Client: What is the target, and where does the binder sit?

Consultant: The target is RemB, an extracellular matrix regulator from Caldalkalibacillus. The site is an exposed strand and the helices and loops around it. A 94-residue minibinder pairs its first strand with that edge and lays its first helix alongside. Every structure and binding effect discussed here is computed, not measured.

Client: Here is the target sequence: MYIHLGGDIVVQAKEIIAILEYSPNDLDLKSYPFIDQQEEAGSITWIAKDATKSIVVTEDHVYGSPISSLTLNRRALGDHSGY

And here is the starting binder: SRPISPLGLSVRDGYLPVFLLIRHSSGEAARRGREIAYAFLSELLARLSRRTSRPILLIARIDGSERDAEEIARTLRRIASKFPNVDVEITREN

Predicted complex (target, then binder):
């Protein structure tokens, strides 16, 4: 099963290791040193950098996705939340 | 009805939620991916803890065997313990 992360990017659900919510408004991506290091290494793809809502870690790569972690969690699990 | 979190947990009023899905699978690539996720989490919590007075709730869903999920849970709690205003809620995939 493939999960759409935004733009033209899809990943296999089984390859997703972690999905982190990127909380807006209190963080400045420019001063996030770990992200800068990943960019310099070519290890991260920003699908819509200024609108990033989640960080998706896969076996091969890291993605900044404009889709919320809530939505991506539901897609990755194939379930509706039970609460 | 009230909004439902993606992890099936109720979000407490006044808390700033941080959602995490993390999966255990075997292999070096999966282990490296988890270490990357831990590093992202640590930097995110450090930044949020500095910029808000709200308590932060790390809401984590762990997918894996009981023994492997316990190791991940221990790591998440150790990470969160470095920050005075972070509480942790963990659930397992059934």
């Amino acid at each position: 099963m493939y999960i759409h992360l935004g733009g033209d990017i899809v990943v296999q659900a089984k390859e997703i290791i972690a999905i982190l919510e990127y909380s807006p408004n209190d963080l400045d991506l420019k001063s996030y040193p770990f992200i800068d290091q990943q960019e310099e290494a070519g290890s991260i793809t920003w699908i819509a950098k200024d609108a990033t809502k989640s960080i998706v870690v896969t076996e091969d790569h890291v993605y900044g996705s404009p889709i919320s972690s809530l939505t991506l969690n539901r897609r990755a699990l194939g379930d509706h939340s039970g609460y | 009805s009230r909004p439902i979190s993606p992890l099936g947990l109720s979000v407490r009023d006044g808390y700033l939620p941080v959602f995490l899905l993390i999966r255990h699978s075997s292999g070096e690539a999966a282990r490296r991916g988890r270490e990357i996720a831990y590093a992202f989490l640590s930097e995110l919590l450090a930044r949020l803890s500095r910029r808000t007075s709200r308590p932060i709730l790390l809401i984590a869903r762990i997918d894996g065997s009981e023994r492997d999920a316990e190791e991940i849970a221990r790591t998440l709690r150790r990470i969160a313990s470095k920050f005075p205003n972070v509480d942790v809620e963990i659930t397992r995939e059934n």

Each candidate is compared with the best design so far, the parent sequence. What does P6E do?

Consultant: It leaves the score about level, so the parent stays. Pro6, in a binder loop, has no lasting target contact, and glutamate only grazes the target's Leu70 and Arg74. The pose shifts, shedding some packing against target Ile17, Glu21 and Asn73.

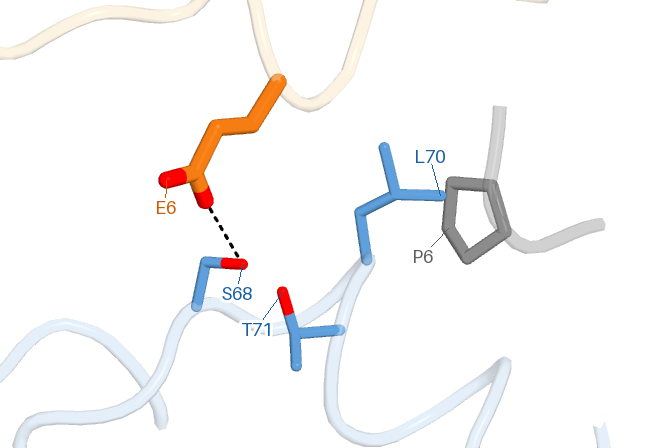
P6E, with the old binder overlaid on the new pose, shows the old side chain in gray, the new in orange, and target Ser68, Leu70 and Thr71 in blue. The close-ups each come from a single predicted structure, whose polar contacts are dashed; the description keeps to bonds found in a majority of the models.

Client: What about F19P, in the first strand?

Consultant: That is a predicted gain, and it becomes the parent sequence. Binder Phe19 packs against target Glu21 and shares a backbone hydrogen bond with it. Proline gives up that bond here but keeps the packing and reaches target Leu70, as does binder Leu7. Its compact, rigid ring may fit this spot better.

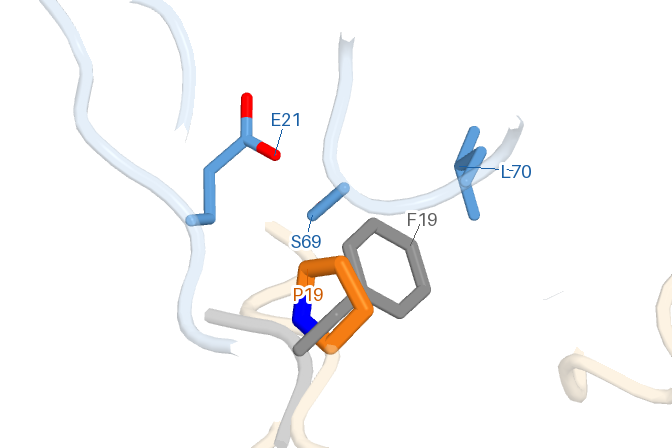
F19P is shown beside target Glu21, Ser69 and Leu70.

Client: How does P19F/D63E fare?

Consultant: It is inferior by the score. Phenylalanine restores the backbone bond to target Glu21 but lacks proline's packing, while Glu63, in the binder's second strand, merely brushes target Leu77. Undoing the proline is a plausible cause, though Glu63's share is not isolated.

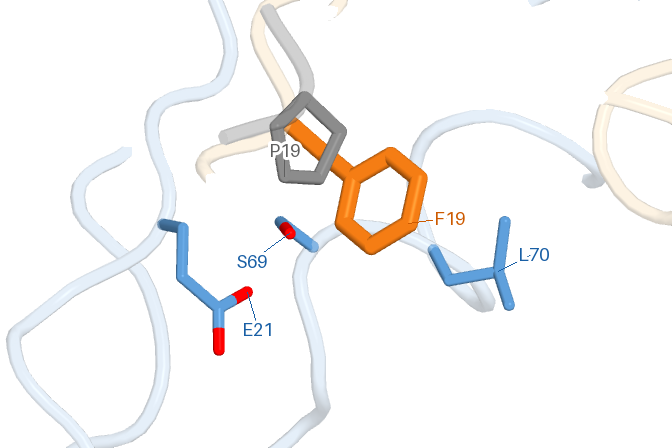
P19F appears with target Glu21, Ser69 and Leu70.

Client: And L20W, in the first strand?

Consultant: It brings a large predicted loss. Both side chains rest on the target's own Leu20, and the small shifts elsewhere hardly explain such a drop. Tryptophan may simply be too bulky for the space.

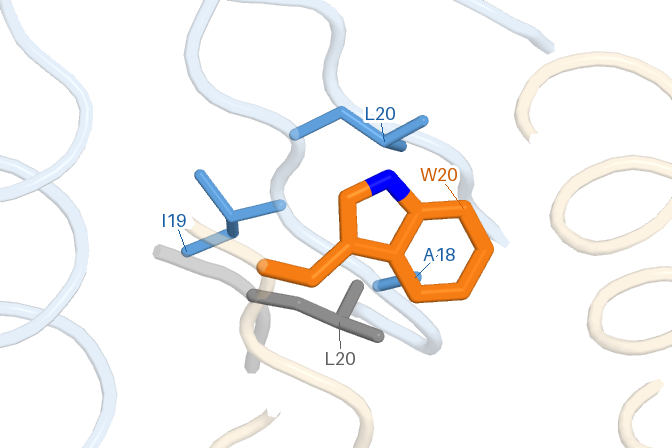
L20W is drawn with target Ala18, Ile19 and Leu20.

Client: What happens with L9A, in a binder loop?

Consultant: The score is essentially unchanged, and the parent stays. Leucine lies against target Leu70, whereas alanine makes no lasting contact, so that hydrophobic touch seems dispensable.

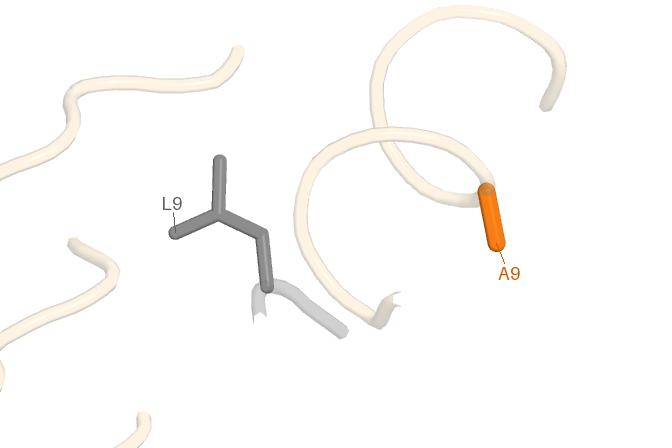
L9A is shown with the old binder overlaid on the new pose and no target residue near enough to draw.

Client: Does R51K, in the first helix, make a difference?

Consultant: The prediction is about even, so Arg51 remains. In this parent it only skims target Asn25 and Asp26. Lysine keeps the positive charge but has no steady partner on the target.

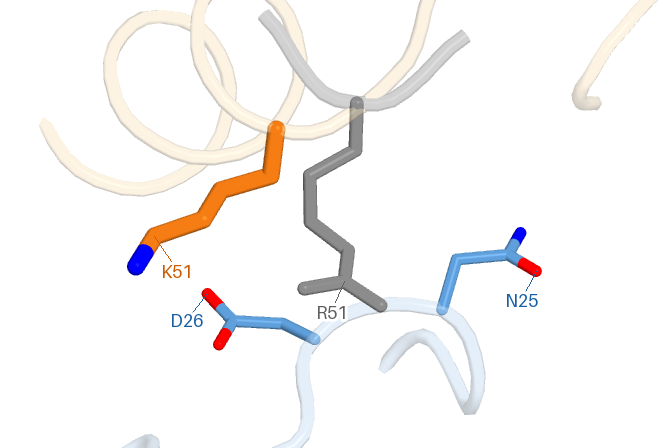
R51K is pictured near target Asn25 and Asp26.

Client: What of R23I, in the first strand?

Consultant: This candidate is a predicted loss. Binder Arg23 hydrogen-bonds to the backbone of target Ala13 and lies along Lys14, Ile16 and Ile17. Isoleucine retains only the backbone pairing with Ile17. It suits strands in general, but probably lacks the reach and hydrogen-bonding tip useful here.

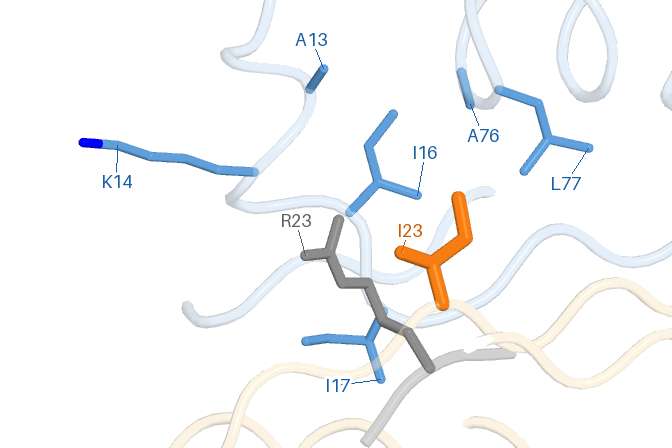
R23I is shown among target Ala13, Lys14, Ile16, Ile17, Ala76 and Leu77.

Client: And L21E, on the same strand?

Consultant: By the score, it is inferior. Binder Leu21 packs against target Ile19, Asn73 and Leu77. Glutamate keeps the backbone bond to Ile19 but stops packing on it, and a charge is likely unwelcome on this largely nonpolar patch.

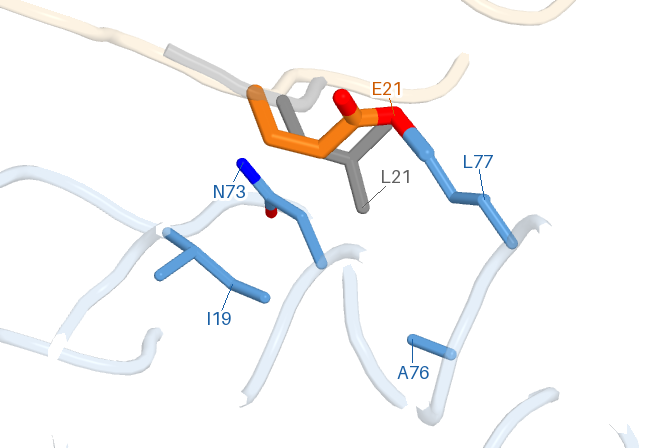
L21E appears beside target Ile19, Asn73, Ala76 and Leu77.

Client: How does A39E/L44H, in the first helix, turn out?

Consultant: It is superior by the score, and both changes enter the parent sequence. Binder position 39 rests on target Phe34 before and after. At position 44, leucine's packing on target Leu27 and Tyr32 gives way to histidine's hydrogen bonds with Glu21 and Tyr32, plus packing on Glu21 and Tyr22. A polar ring plausibly suits that mix of acid and tyrosines, but this candidate cannot divide the credit.

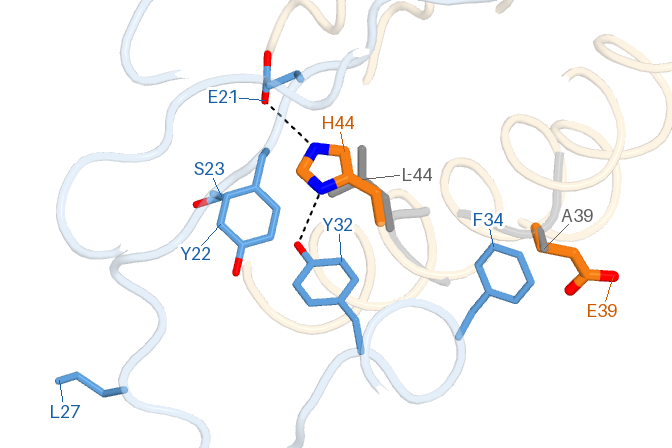
A39E/L44H is drawn with target Glu21, Tyr22, Ser23, Leu27, Tyr32 and Phe34.

Client: What does A30L do in that helix?

Consultant: The result is a predicted loss. Alanine scarcely reaches target Ile17, while leucine packs against it, and binder Arg50 gains a salt bridge to target Asp28. These added contacts do not explain the outcome.

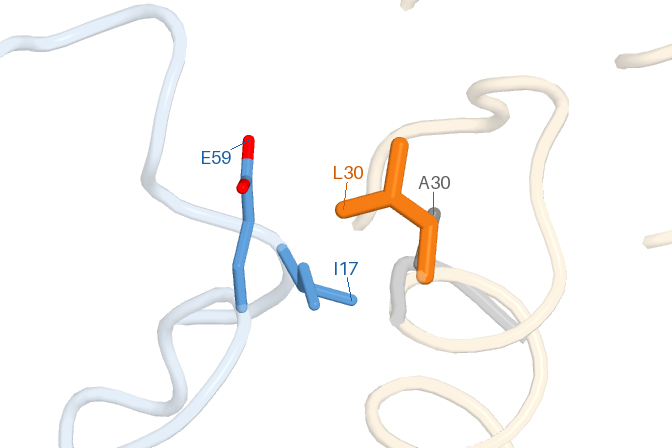
A30L is shown with target Ile17 and Glu59.

Client: And S5A, in a binder loop?

Consultant: It is neutral by the score and is not kept. Serine only brushes target Leu70 and alanine has no lasting contact, so the interface is hardly altered.

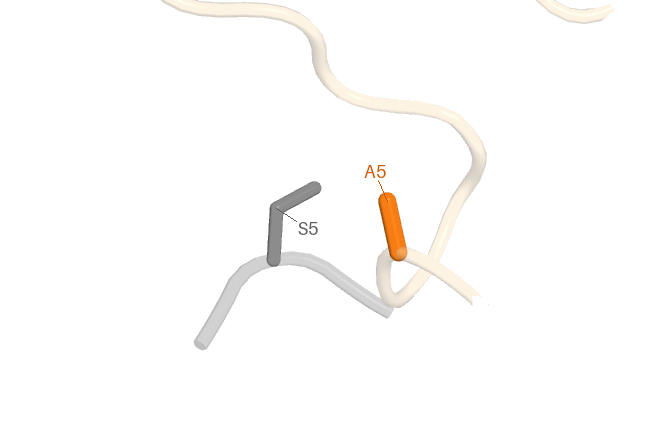
S5A is shown with the old binder superimposed on the new pose and no target residue within drawing range.

Client: What comes of H44A?

Consultant: A predicted loss. Alanine removes the histidine's hydrogen bonds and packing, and neighbouring binder Glu43 loses its hold on target Phe34. This isolates position 44 and suggests that histidine contributes, although the comparison is with alanine rather than the original leucine.

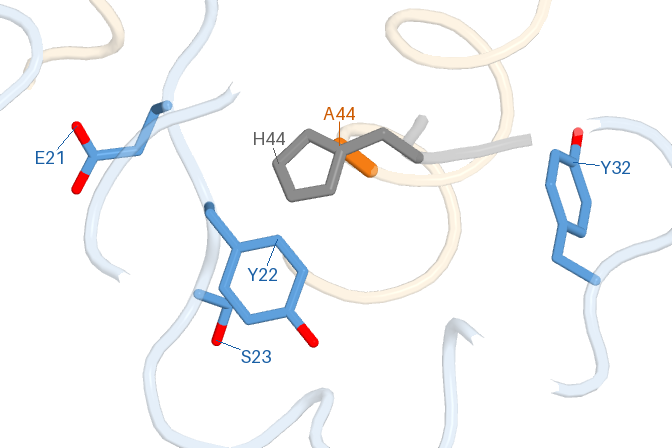
H44A is pictured with target Glu21, Tyr22, Ser23 and Tyr32.

Client: How about R23V?

Consultant: It scores as inferior to the parent sequence. Valine preserves the backbone pairing with target Ile17, but loses arginine's packing and its bonds to the backbone of target Ala13 and Lys14. As with isoleucine, a short, branched hydrocarbon seems a poor substitute for that long polar arm.

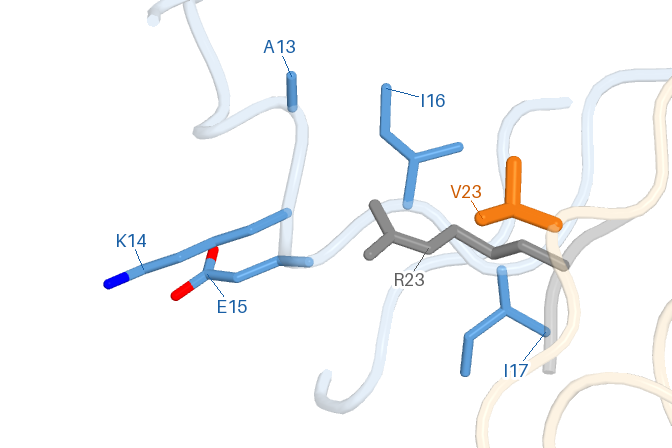
R23V appears with target Ala13, Lys14, Glu15, Ile16 and Ile17.

Client: And I22H, next door on the strand?

Consultant: That change gives a large predicted loss. Binder Ile22 sits against target Ala18, whereas histidine only grazes Ile17 and Ala18. New hydrogen bonds elsewhere, including binder Ser25 to target Glu59, do not compensate. A flat polar ring probably fits badly in this small hydrophobic spot.

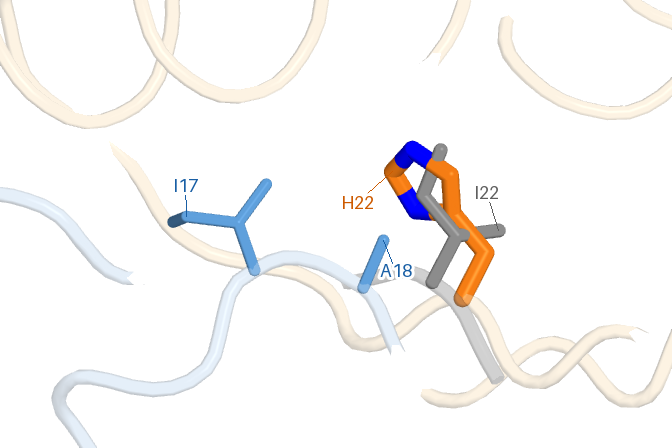
I22H is drawn beside target Ile17 and Ala18.

Client: What is the outcome of L21Q?

Consultant: The candidate is inferior by the score. Glutamine keeps the backbone bond to target Ile19 and loses the packing there, just as glutamate does. Since glutamine is uncharged, the shared problem is probably the missing hydrophobic fit rather than charge alone.

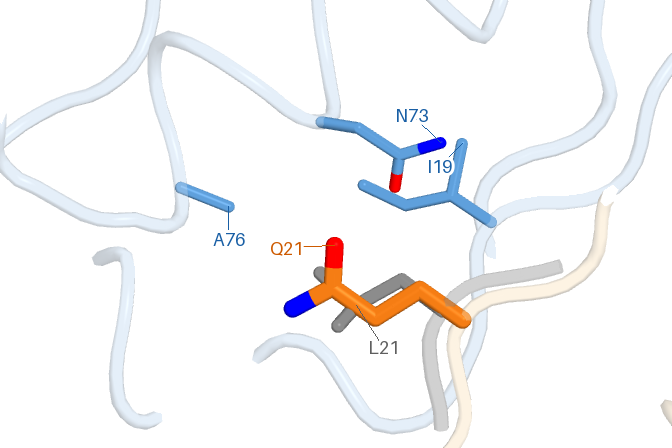
L21Q is shown near target Ile19, Asn73 and Ala76.

Client: How does I36V/L41A, in the first helix, compare?

Consultant: It comes out as a predicted loss. Binder Val36 still meets target Phe34 and Val57, while Ala41 gives up leucine's faint touch on target Leu20, which binder Ala37 also leaves. Smaller side chains may loosen the interface or the binder's own core, but neither change can be blamed alone.

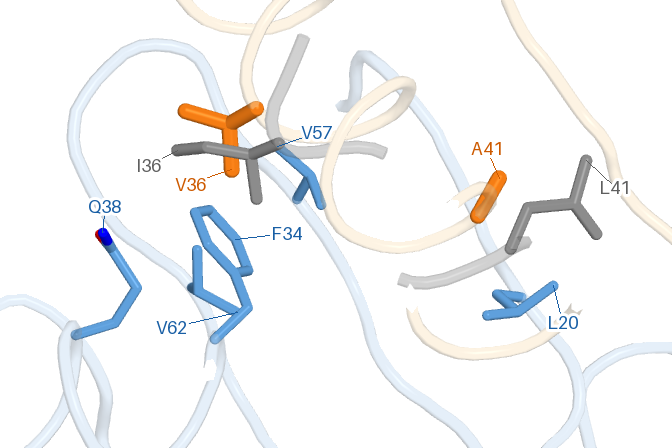
I36V/L41A appears with target Leu20, Phe34, Gln38, Val57 and Val62.

Client: What about D63I, in the second strand?

Consultant: It yields a predicted gain and joins the parent sequence. Aspartate has no steady target contact, whereas isoleucine packs against target Leu77, and binder Leu21 regains its contact with that residue. Replacing a charge with a strand-friendly hydrocarbon likely helps cover this leucine.

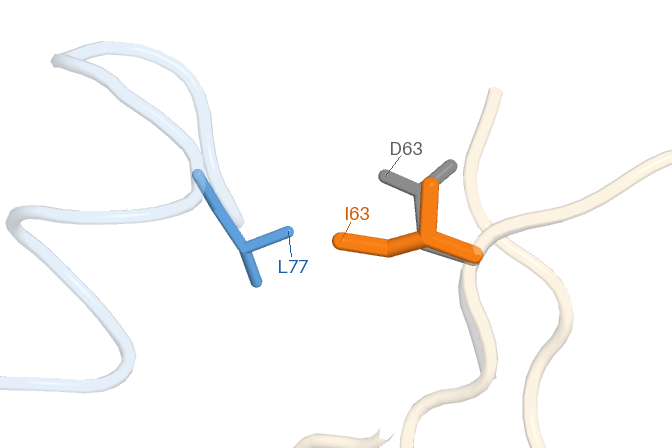
D63I is pictured beside target Leu77.

Client: And P17D, in the first strand?

Consultant: The score barely moves, so proline stays. Either residue only skims target Glu21. Binder Arg47 loses its salt bridge to target Asp26 and its packing on Leu29, suggesting that those contacts carry little weight.

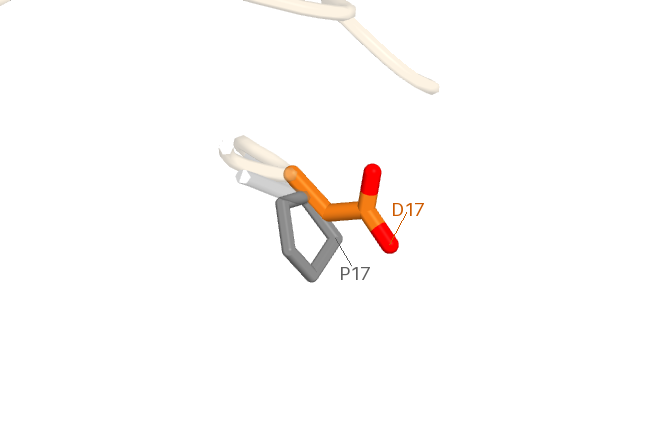
P17D is shown with no target residue close enough to draw.

Client: Which design is best overall?

Consultant: The one carrying F19P/A39E/L44H/D63I. It is far superior to the start by the score, and its interface is predicted with confidence.

Its sequence is: SRPISPLGLSVRDGYLPVPLLIRHSSGEAARRGREIAYEFLSEHLARLSRRTSRPILLIARIIGSERDAEEIARTLRRIASKFPNVDVEITREN

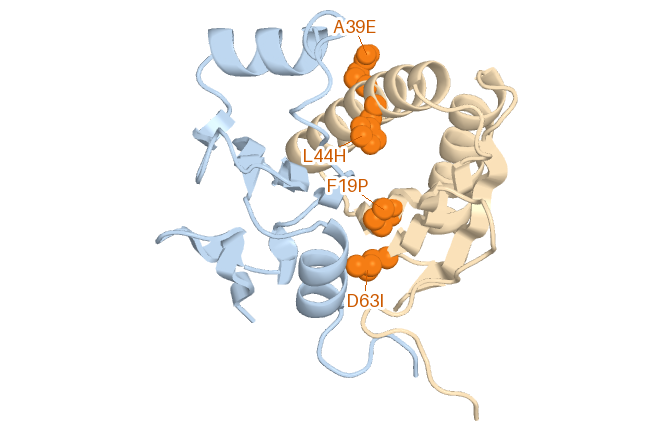
The whole final complex shows the target in pale blue, the binder in pale orange, and the side chains that differ from the start as orange spheres.

Client: So what does this target want from a binder?

Consultant: The predictions favor a strand that pairs with the backbone of target Ile17 and Ile19 and carries medium-sized aliphatic side chains: binder Leu20 against target Leu20, Leu21 against target Ile19 and Leu77, and Ile22 against target Ala18. Flanking these, they prefer proline to phenylalanine at binder position 19, and arginine at 23 to reach the target backbone around Ala13.

On the binder's helix they favor His44, a polar ring bonding to target Glu21 and Tyr32, and on its second strand a hydrophobic Ile63 over target Leu77. Binder Ile36, Phe40 and Glu43 cover the region around target Tyr32 and Phe34 in the model, though no candidate isolates their value or that of Glu39. Binder positions 5, 6, 9, 17 and 51 tolerate the changes tried.

The predictions disfavor tryptophan at binder position 20, polar residues at 21 or 22, short branched ones at 23, leucine at 30, alanine at 44, and trimming 36 and 41 together. Side chains matched in size and polarity to their patch of the target appear to matter more than extra contacts.